The target was a DUF6286 domain-containing protein from Streptomyces; the sequence used may represent only one domain of it. The site was an arginine-rich surface formed mainly by β-strands, with adjoining loops and part of a helix.

Target sequence: MEAGAGAGAGAGVAVRAGIDRTSAGLVLRDRAMEVPGVRSARVEVGRRRVRARALAHFRDLDEVRADLDAALHEGIRQLGLARRPALSVRVRRSAKSKG

The starting binder was an antibody Fv: VH: EVQLVESGGGLVQPGGSLRLSCAASGFTLSDYEMNWVRQAPGKGLEWVGEIQELDPEITTHYAESVKGRFTISRDDSKNSLYLQMNSLKTEDTAVYYCARGSYAVNFTDDDPPEDAPWGQGTTVTVSS VL: DIVMTQTPLSLSVTPGQPASISCKSSQSFSGPSYLLHFNWVLQKPGQSPQRLIYELSNRASGVPDRFSGSGSGTDFTLKISRVEAEDVGVYYCMQDLSPTTFGQGTKLEIK

All structures and effects on binding were predicted by a model, and experiments might show something different. Numbering is sequential along each chain and follows no antibody scheme. Binder residues are marked VH or VL, and unmarked numbered residues belong to the target. Each candidate carried one swap and was compared with the reference, the best design up to that point, beginning with the starting Fv.

The first candidate carried VL Thr100Tyr in CDR-L3, where the threonine made no lasting contact with the target. Its rank was essentially unchanged. The tyrosine also found no partner, which probably explained why the larger side chain mattered little. Elsewhere, VH Glu33 gained a salt bridge to Arg92 and VH Asp109 settled against Gly46. The swap was not kept.

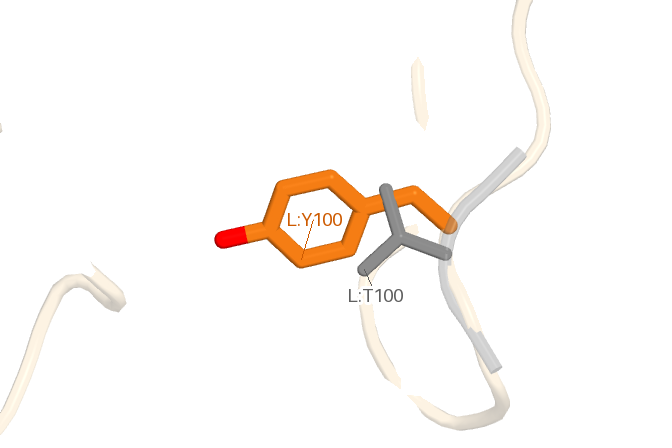
VL Thr100Tyr, with the old side chain in gray and the new in orange; target residues, blue in the close-ups, are too distant to appear here. These views use one predicted model apiece and draw its polar contacts as dashes; the description keeps to bonds found in a majority of the models.

VH Glu57Tyr replaced a CDR-H2 glutamate that lay against Leu55 and Lys96 and hydrogen-bonded to Ser94 and the Ala95 backbone. This candidate ranked level with the reference, which was retained. The tyrosine gave up the hydrogen bonds and rested on Ser40 and Leu55, while VH Leu54 also reached Ser40. New packing may have offset the lost polar contacts.

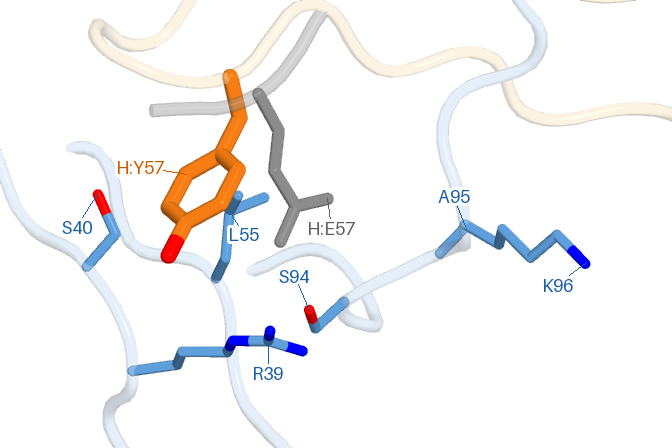
VH Glu57Tyr with target Arg39, Ser40, Leu55, Ser94, Ala95 and Lys96.

In CDR-L1, VL His37Ser removed a ring that hydrogen-bonded to Ser88 and leaned on Arg90. The swap was expected neither to help nor to hurt, and was set aside. Serine only grazed Arg90, while VH Glu57 gained contacts with Ser94 and the Lys96 backbone. Either the histidine contributed little or these gains compensated for it.

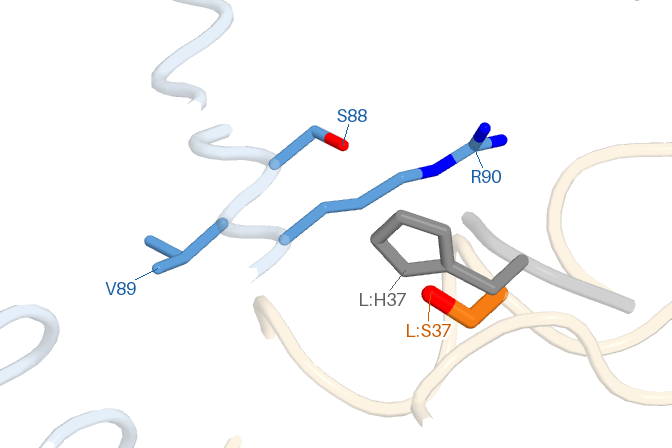
VL His37Ser with target Ser88, Val89 and Arg90.

VH Val105Thr altered a CDR-H3 valine that rested against Arg53. The candidate was predicted to bind more tightly and became the reference. Threonine kept that packing and hydrogen-bonded to Arg42 through both backbone and side chain, and VH Leu54 gained contact with Ala41. Threonine has nearly the shape of valine with a hydroxyl in place of a methyl, so the benefit in this background may have come from engaging Arg42 without disturbing the fit.

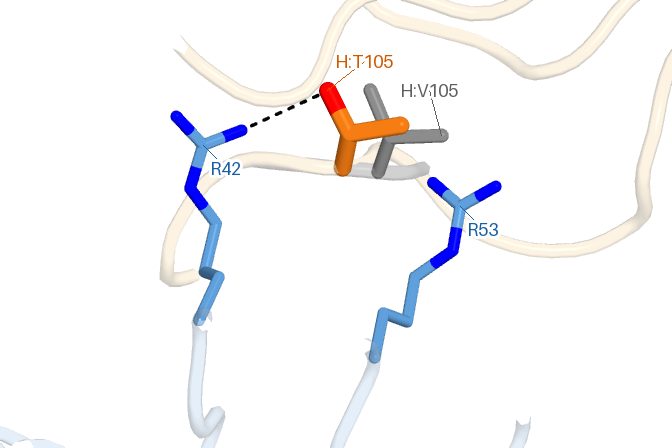
VH Val105Thr with target Arg42 and Arg53.

VL Leu97Lys changed a CDR-L3 leucine that lay against Arg65 and made a backbone hydrogen bond to Arg92. It ranked far lower and was dropped. The complex could not be modelled with confidence, so no new contacts could be assigned. Plausibly, a positive charge beside Arg65 added repulsion to the loss of the leucine's nonpolar packing.

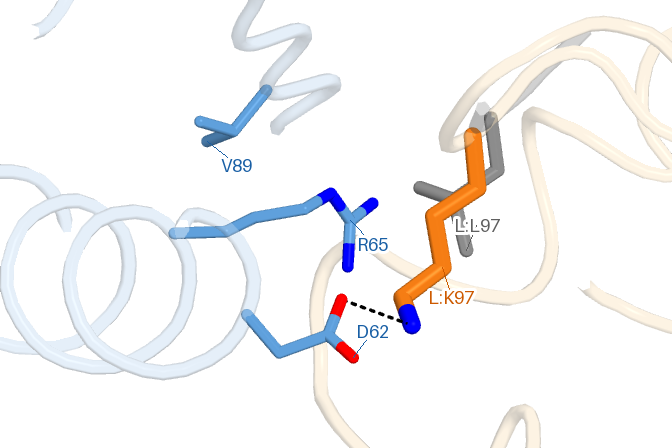
VL Leu97Lys with target Asp62, Arg65 and Val89.

VL Glu55Asp shortened a CDR-L2 side chain that formed a salt bridge with Arg49. Predicted affinity stayed about the same, and the glutamate was retained. Aspartate paired with both Arg49 and Arg51, while VH Leu54 lost its contact with Ala41. Either length of acidic side chain apparently suited this basic patch.

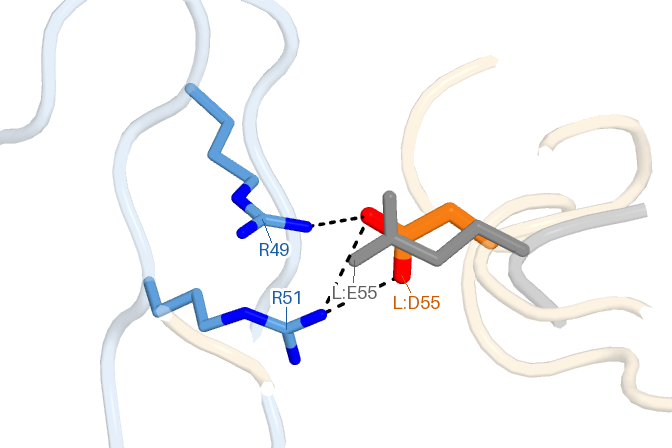
VL Glu55Asp with target Arg49 and Arg51.

VH Gly101Asp introduced a side chain at a CDR-H3 position that had no stable contact with the target. This candidate ranked higher and became the reference, with VH Thr105 still in place. The aspartate formed a salt bridge with Arg90. Along the same loop, VH Thr108 met Glu44 and VH Asp110 paired with Arg21, while VH Asp109 lost its pairing with Arg47. The gain could have reflected charge complementarity, but also a loop reshaped or steadied by the removal of a flexible glycine.

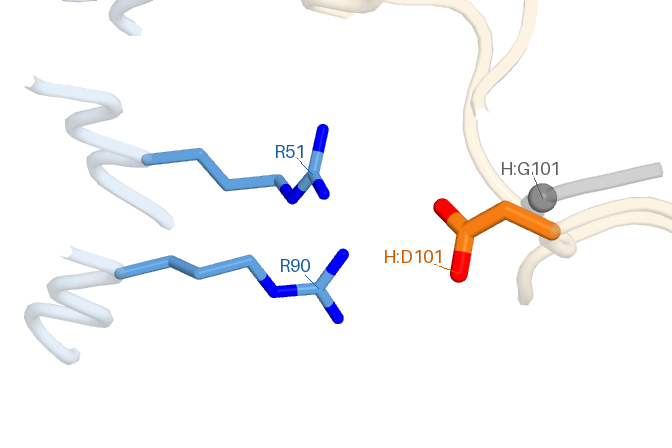
VH Gly101Asp with target Arg51 and Arg90.

VH Tyr103Trp enlarged a CDR-H3 aromatic residue that hydrogen-bonded to Arg49 and lay against Arg49 and Arg51. The ranking hardly moved, and the swap was not adopted. Tryptophan kept only the Arg51 contact, and the contacts of VH Thr108 with Glu44 and VH Asp110 with Arg21 disappeared. An aromatic face against Arg51, which either residue could supply, may have been sufficient.

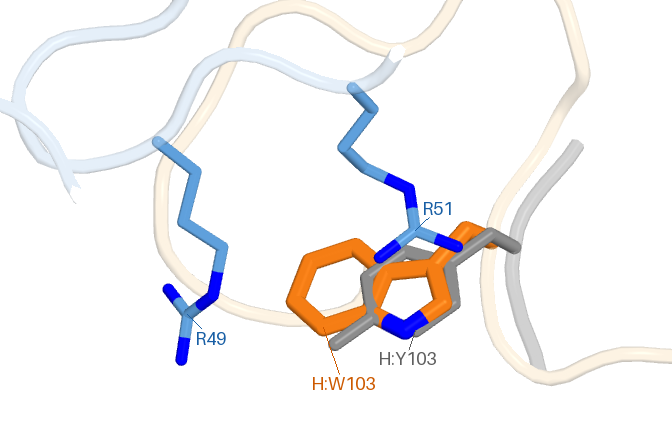
VH Tyr103Trp with target Arg49 and Arg51.

VL Leu36Thr exchanged a CDR-L1 leucine that touched Ala86 and Ser88. The swap was expected to enhance affinity and joined VH Thr105 and VH Asp101 in the reference. Threonine hydrogen-bonded to Ser88, although VH Asp110 lost its salt bridge to Arg21. A small polar side chain probably matched the serine hydroxyl better than a bulky hydrocarbon did.

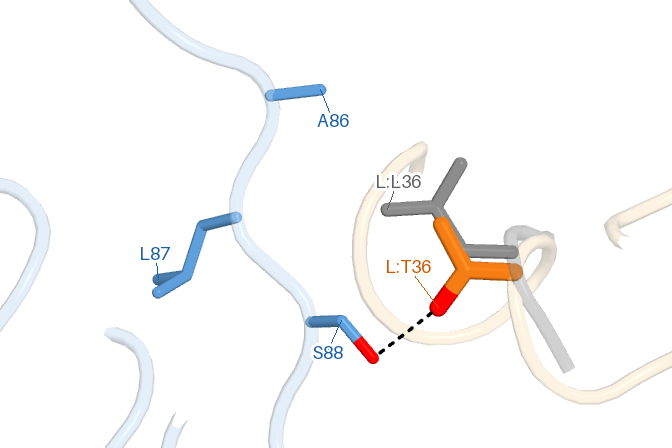
VL Leu36Thr with target Ala86, Leu87 and Ser88.

VL Glu55Tyr put an aromatic ring in place of the glutamate paired with Arg49. This candidate was predicted to bind much more weakly and was discarded. Tyrosine made only glancing contact with Arg49, Arg51 and Ser88. In addition, VH Thr105 left Arg53 and VL Asp96 lost a salt bridge to Arg90. The likely cause was the missing charge, compounded by a bulky ring that unsettled other parts of the interface.

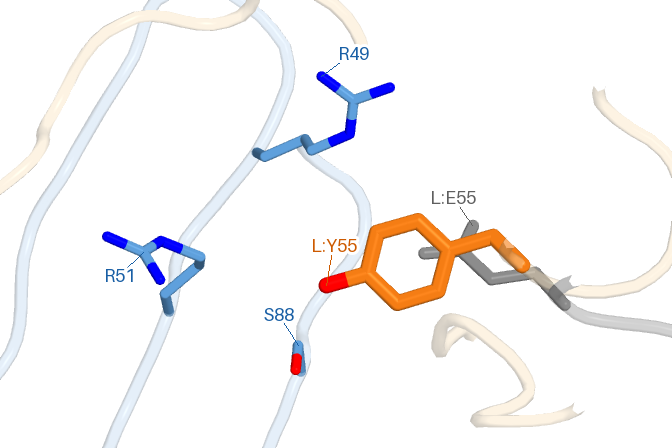
VL Glu55Tyr with target Arg49, Arg51 and Ser88.

VL Leu97Glu placed an acid where leucine rested on Arg65 and made backbone hydrogen bonds to Arg65 and Arg92. It ranked worse, so the leucine stayed. Glutamate still lay against Arg65 and formed a salt bridge with it, but kept only the backbone bond to Arg92. The ion pair may not have repaid the cost of taking a carboxylate out of water. Together with the lysine result, this suggested a preference for a nonpolar side chain over either charge.

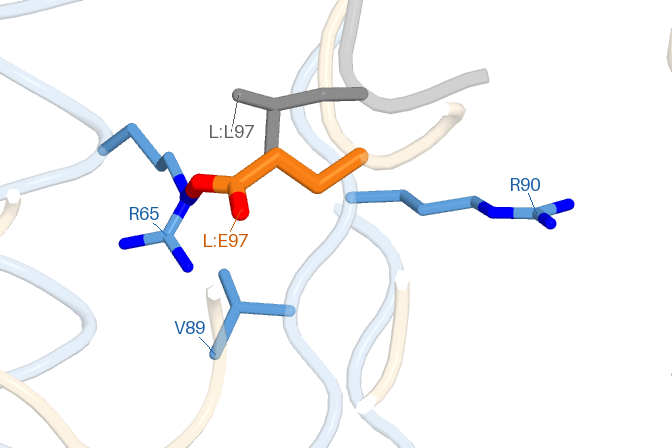
VL Leu97Glu with target Arg65, Val89 and Arg90.

VH Asp101Tyr replaced the aspartate, which in the current reference bridged Arg53 and Arg90. No clear change in affinity was predicted, and the aspartate was carried on. Tyrosine held no persistent target contact, and VH Thr108 lost touch with Glu44. The contacts did not explain this tolerance. It suggested that the earlier gain here owed more to replacing glycine than to a particular salt bridge.

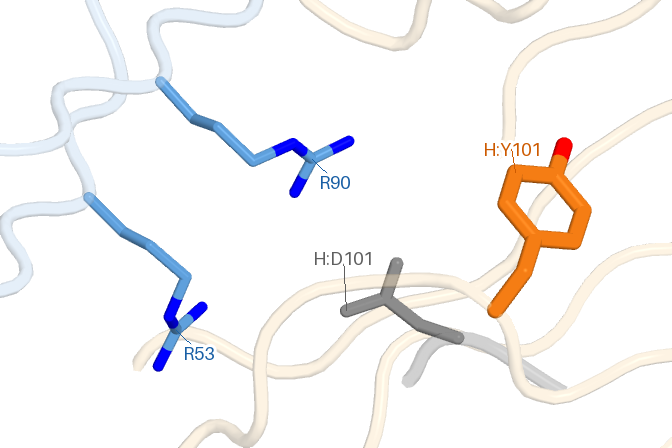
VH Asp101Tyr with target Arg53 and Arg90.

VH Thr105Ser removed a methyl group from the threonine, which by then lay against Arg53 without hydrogen bonds to Arg42. The candidate ranked alongside the reference and did not displace it. Serine merely brushed Arg42, Glu44 and Arg53. The VH Ser102 backbone bonded to Arg51 and VH Tyr103 reached Arg53 and Ser88, while VH Thr108 released Glu44 and VH Asp110 released Arg49. These shifts along the loop may have cancelled out.

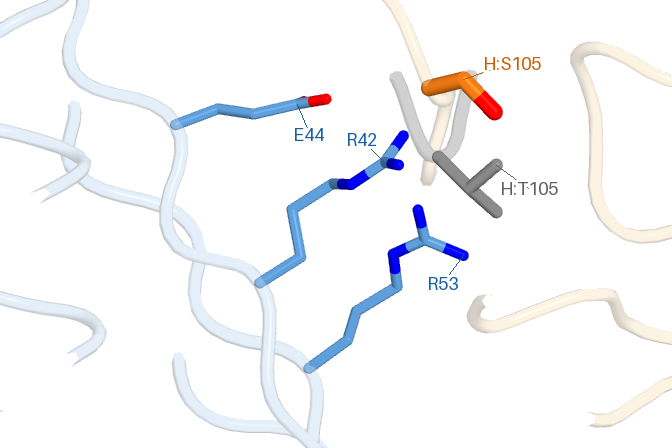
VH Thr105Ser with target Arg42, Glu44 and Arg53.

VH Thr105Val restored the starting residue where threonine touched Arg53. The rank was about the same, and threonine was kept. Valine made the same contact. Because the reference no longer had the Arg42 hydrogen bonds, there was presumably little to lose, implying that threonine's earlier advantage depended on the surrounding design.

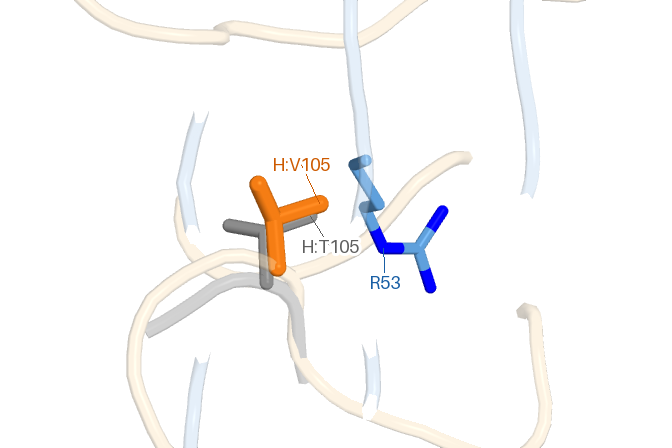
VH Thr105Val with target Arg53.

VH Thr105Ile substituted a larger, nonpolar branched residue for the threonine beside Arg53. Its expected effect was neutral, and the reference stood. Isoleucine also rested on Arg53, and VH Glu57 gained contact with Lys96. The position seemed to accommodate the extra bulk without profiting from it.

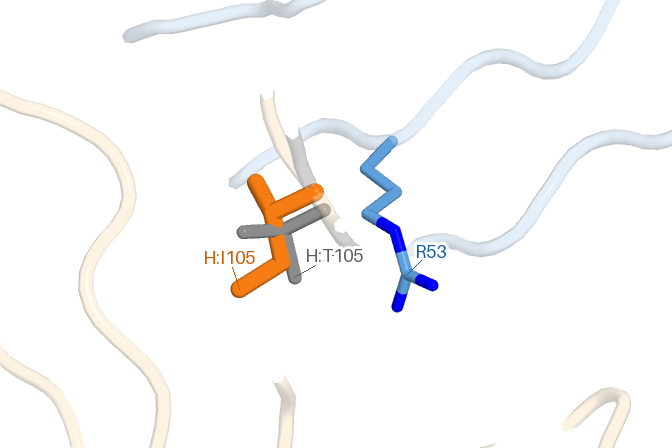
VH Thr105Ile with target Arg53.

VL Glu55Gln converted the acid paired with Arg49 into a neutral amide of similar size. The swap was expected to reduce affinity and was not kept. Glutamine still reached Arg49, but through a hydrogen bond instead of a salt bridge. With shape nearly constant, this pointed to charge as the important feature, consistent with the tolerance of aspartate and the large penalty for tyrosine.

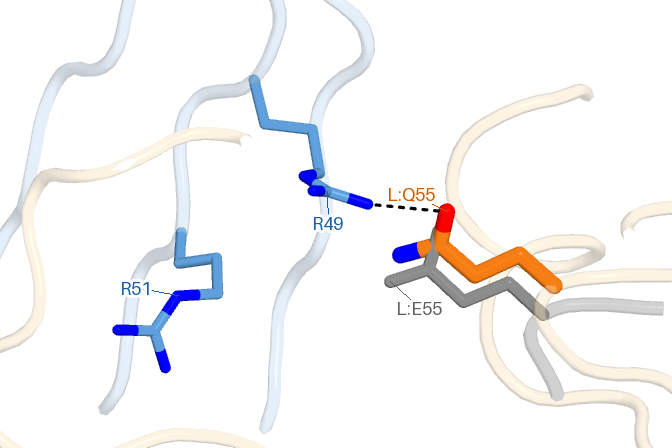
VL Glu55Gln with target Arg49 and Arg51.

VH Asn106Val changed a CDR-H3 asparagine that only skimmed Arg42 and Glu44. The candidate ranked on a par with the reference and was set aside. Valine lightly touched Glu44, VH Tyr103 gained contacts with Arg53, Ser88 and Arg90, and VH Thr108 lost its contact with Glu44. The position was probably too loosely engaged for the exchange to matter.

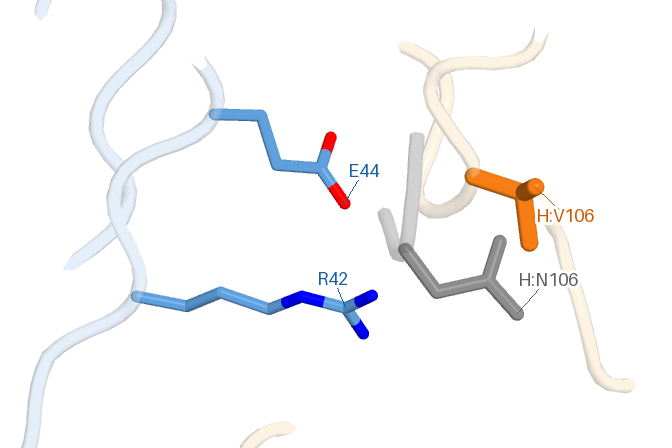
VH Asn106Val with target Arg42 and Glu44.

The best design overall combined VH Val105Thr, VH Gly101Asp and VL Leu36Thr. It ranked far higher than the starting Fv, and its interface was predicted with confidence.

Final sequence: VH: EVQLVESGGGLVQPGGSLRLSCAASGFTLSDYEMNWVRQAPGKGLEWVGEIQELDPEITTHYAESVKGRFTISRDDSKNSLYLQMNSLKTEDTAVYYCARDSYATNFTDDDPPEDAPWGQGTTVTVSS VL: DIVMTQTPLSLSVTPGQPASISCKSSQSFSGPSYLTHFNWVLQKPGQSPQRLIYELSNRASGVPDRFSGSGSGTDFTLKISRVEAEDVGVYYCMQDLSPTTFGQGTKLEIK

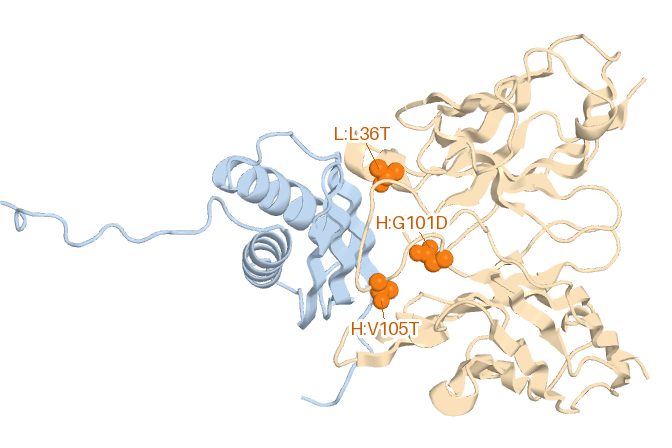
The final complex, with the target in pale blue, the binder in pale orange and the side chains that differ from the start as orange spheres.

Taken together, the predictions favored a binder that met the target's arginines with both acidic groups and nonpolar packing. In the final model, VL Glu55 paired with Arg49, VH Glu33 and VH Asp101 with Arg53 and Arg90, VL Asp96 with Arg90, and VH Glu50 with Arg92. VH Leu54 lay across the strands around Arg42 and Arg53, VL Tyr34 and VL Leu97 covered Arg65 on the helix, and VH His61 and VL Pro99 lay against Arg92. Of these, only VL 55, VL 97 and VH 101 were varied, so the roles of the others rested on modelled contacts alone.

The clearest predicted preferences were for an acid of either length at VL 55, leucine at VL 97, and a small hydrogen-bonding residue such as threonine at VL 36, facing Ser88. At VH 101, aspartate was favored over glycine, though tyrosine served about as well. Threonine was a reasonable choice at VH 105, but serine, valine and isoleucine matched it in the final background, and VH 103 accepted tyrosine or tryptophan. The changes to avoid were loss of the negative charge at VL 55, especially with added bulk, and a charged residue at VL 97, above all a positive one.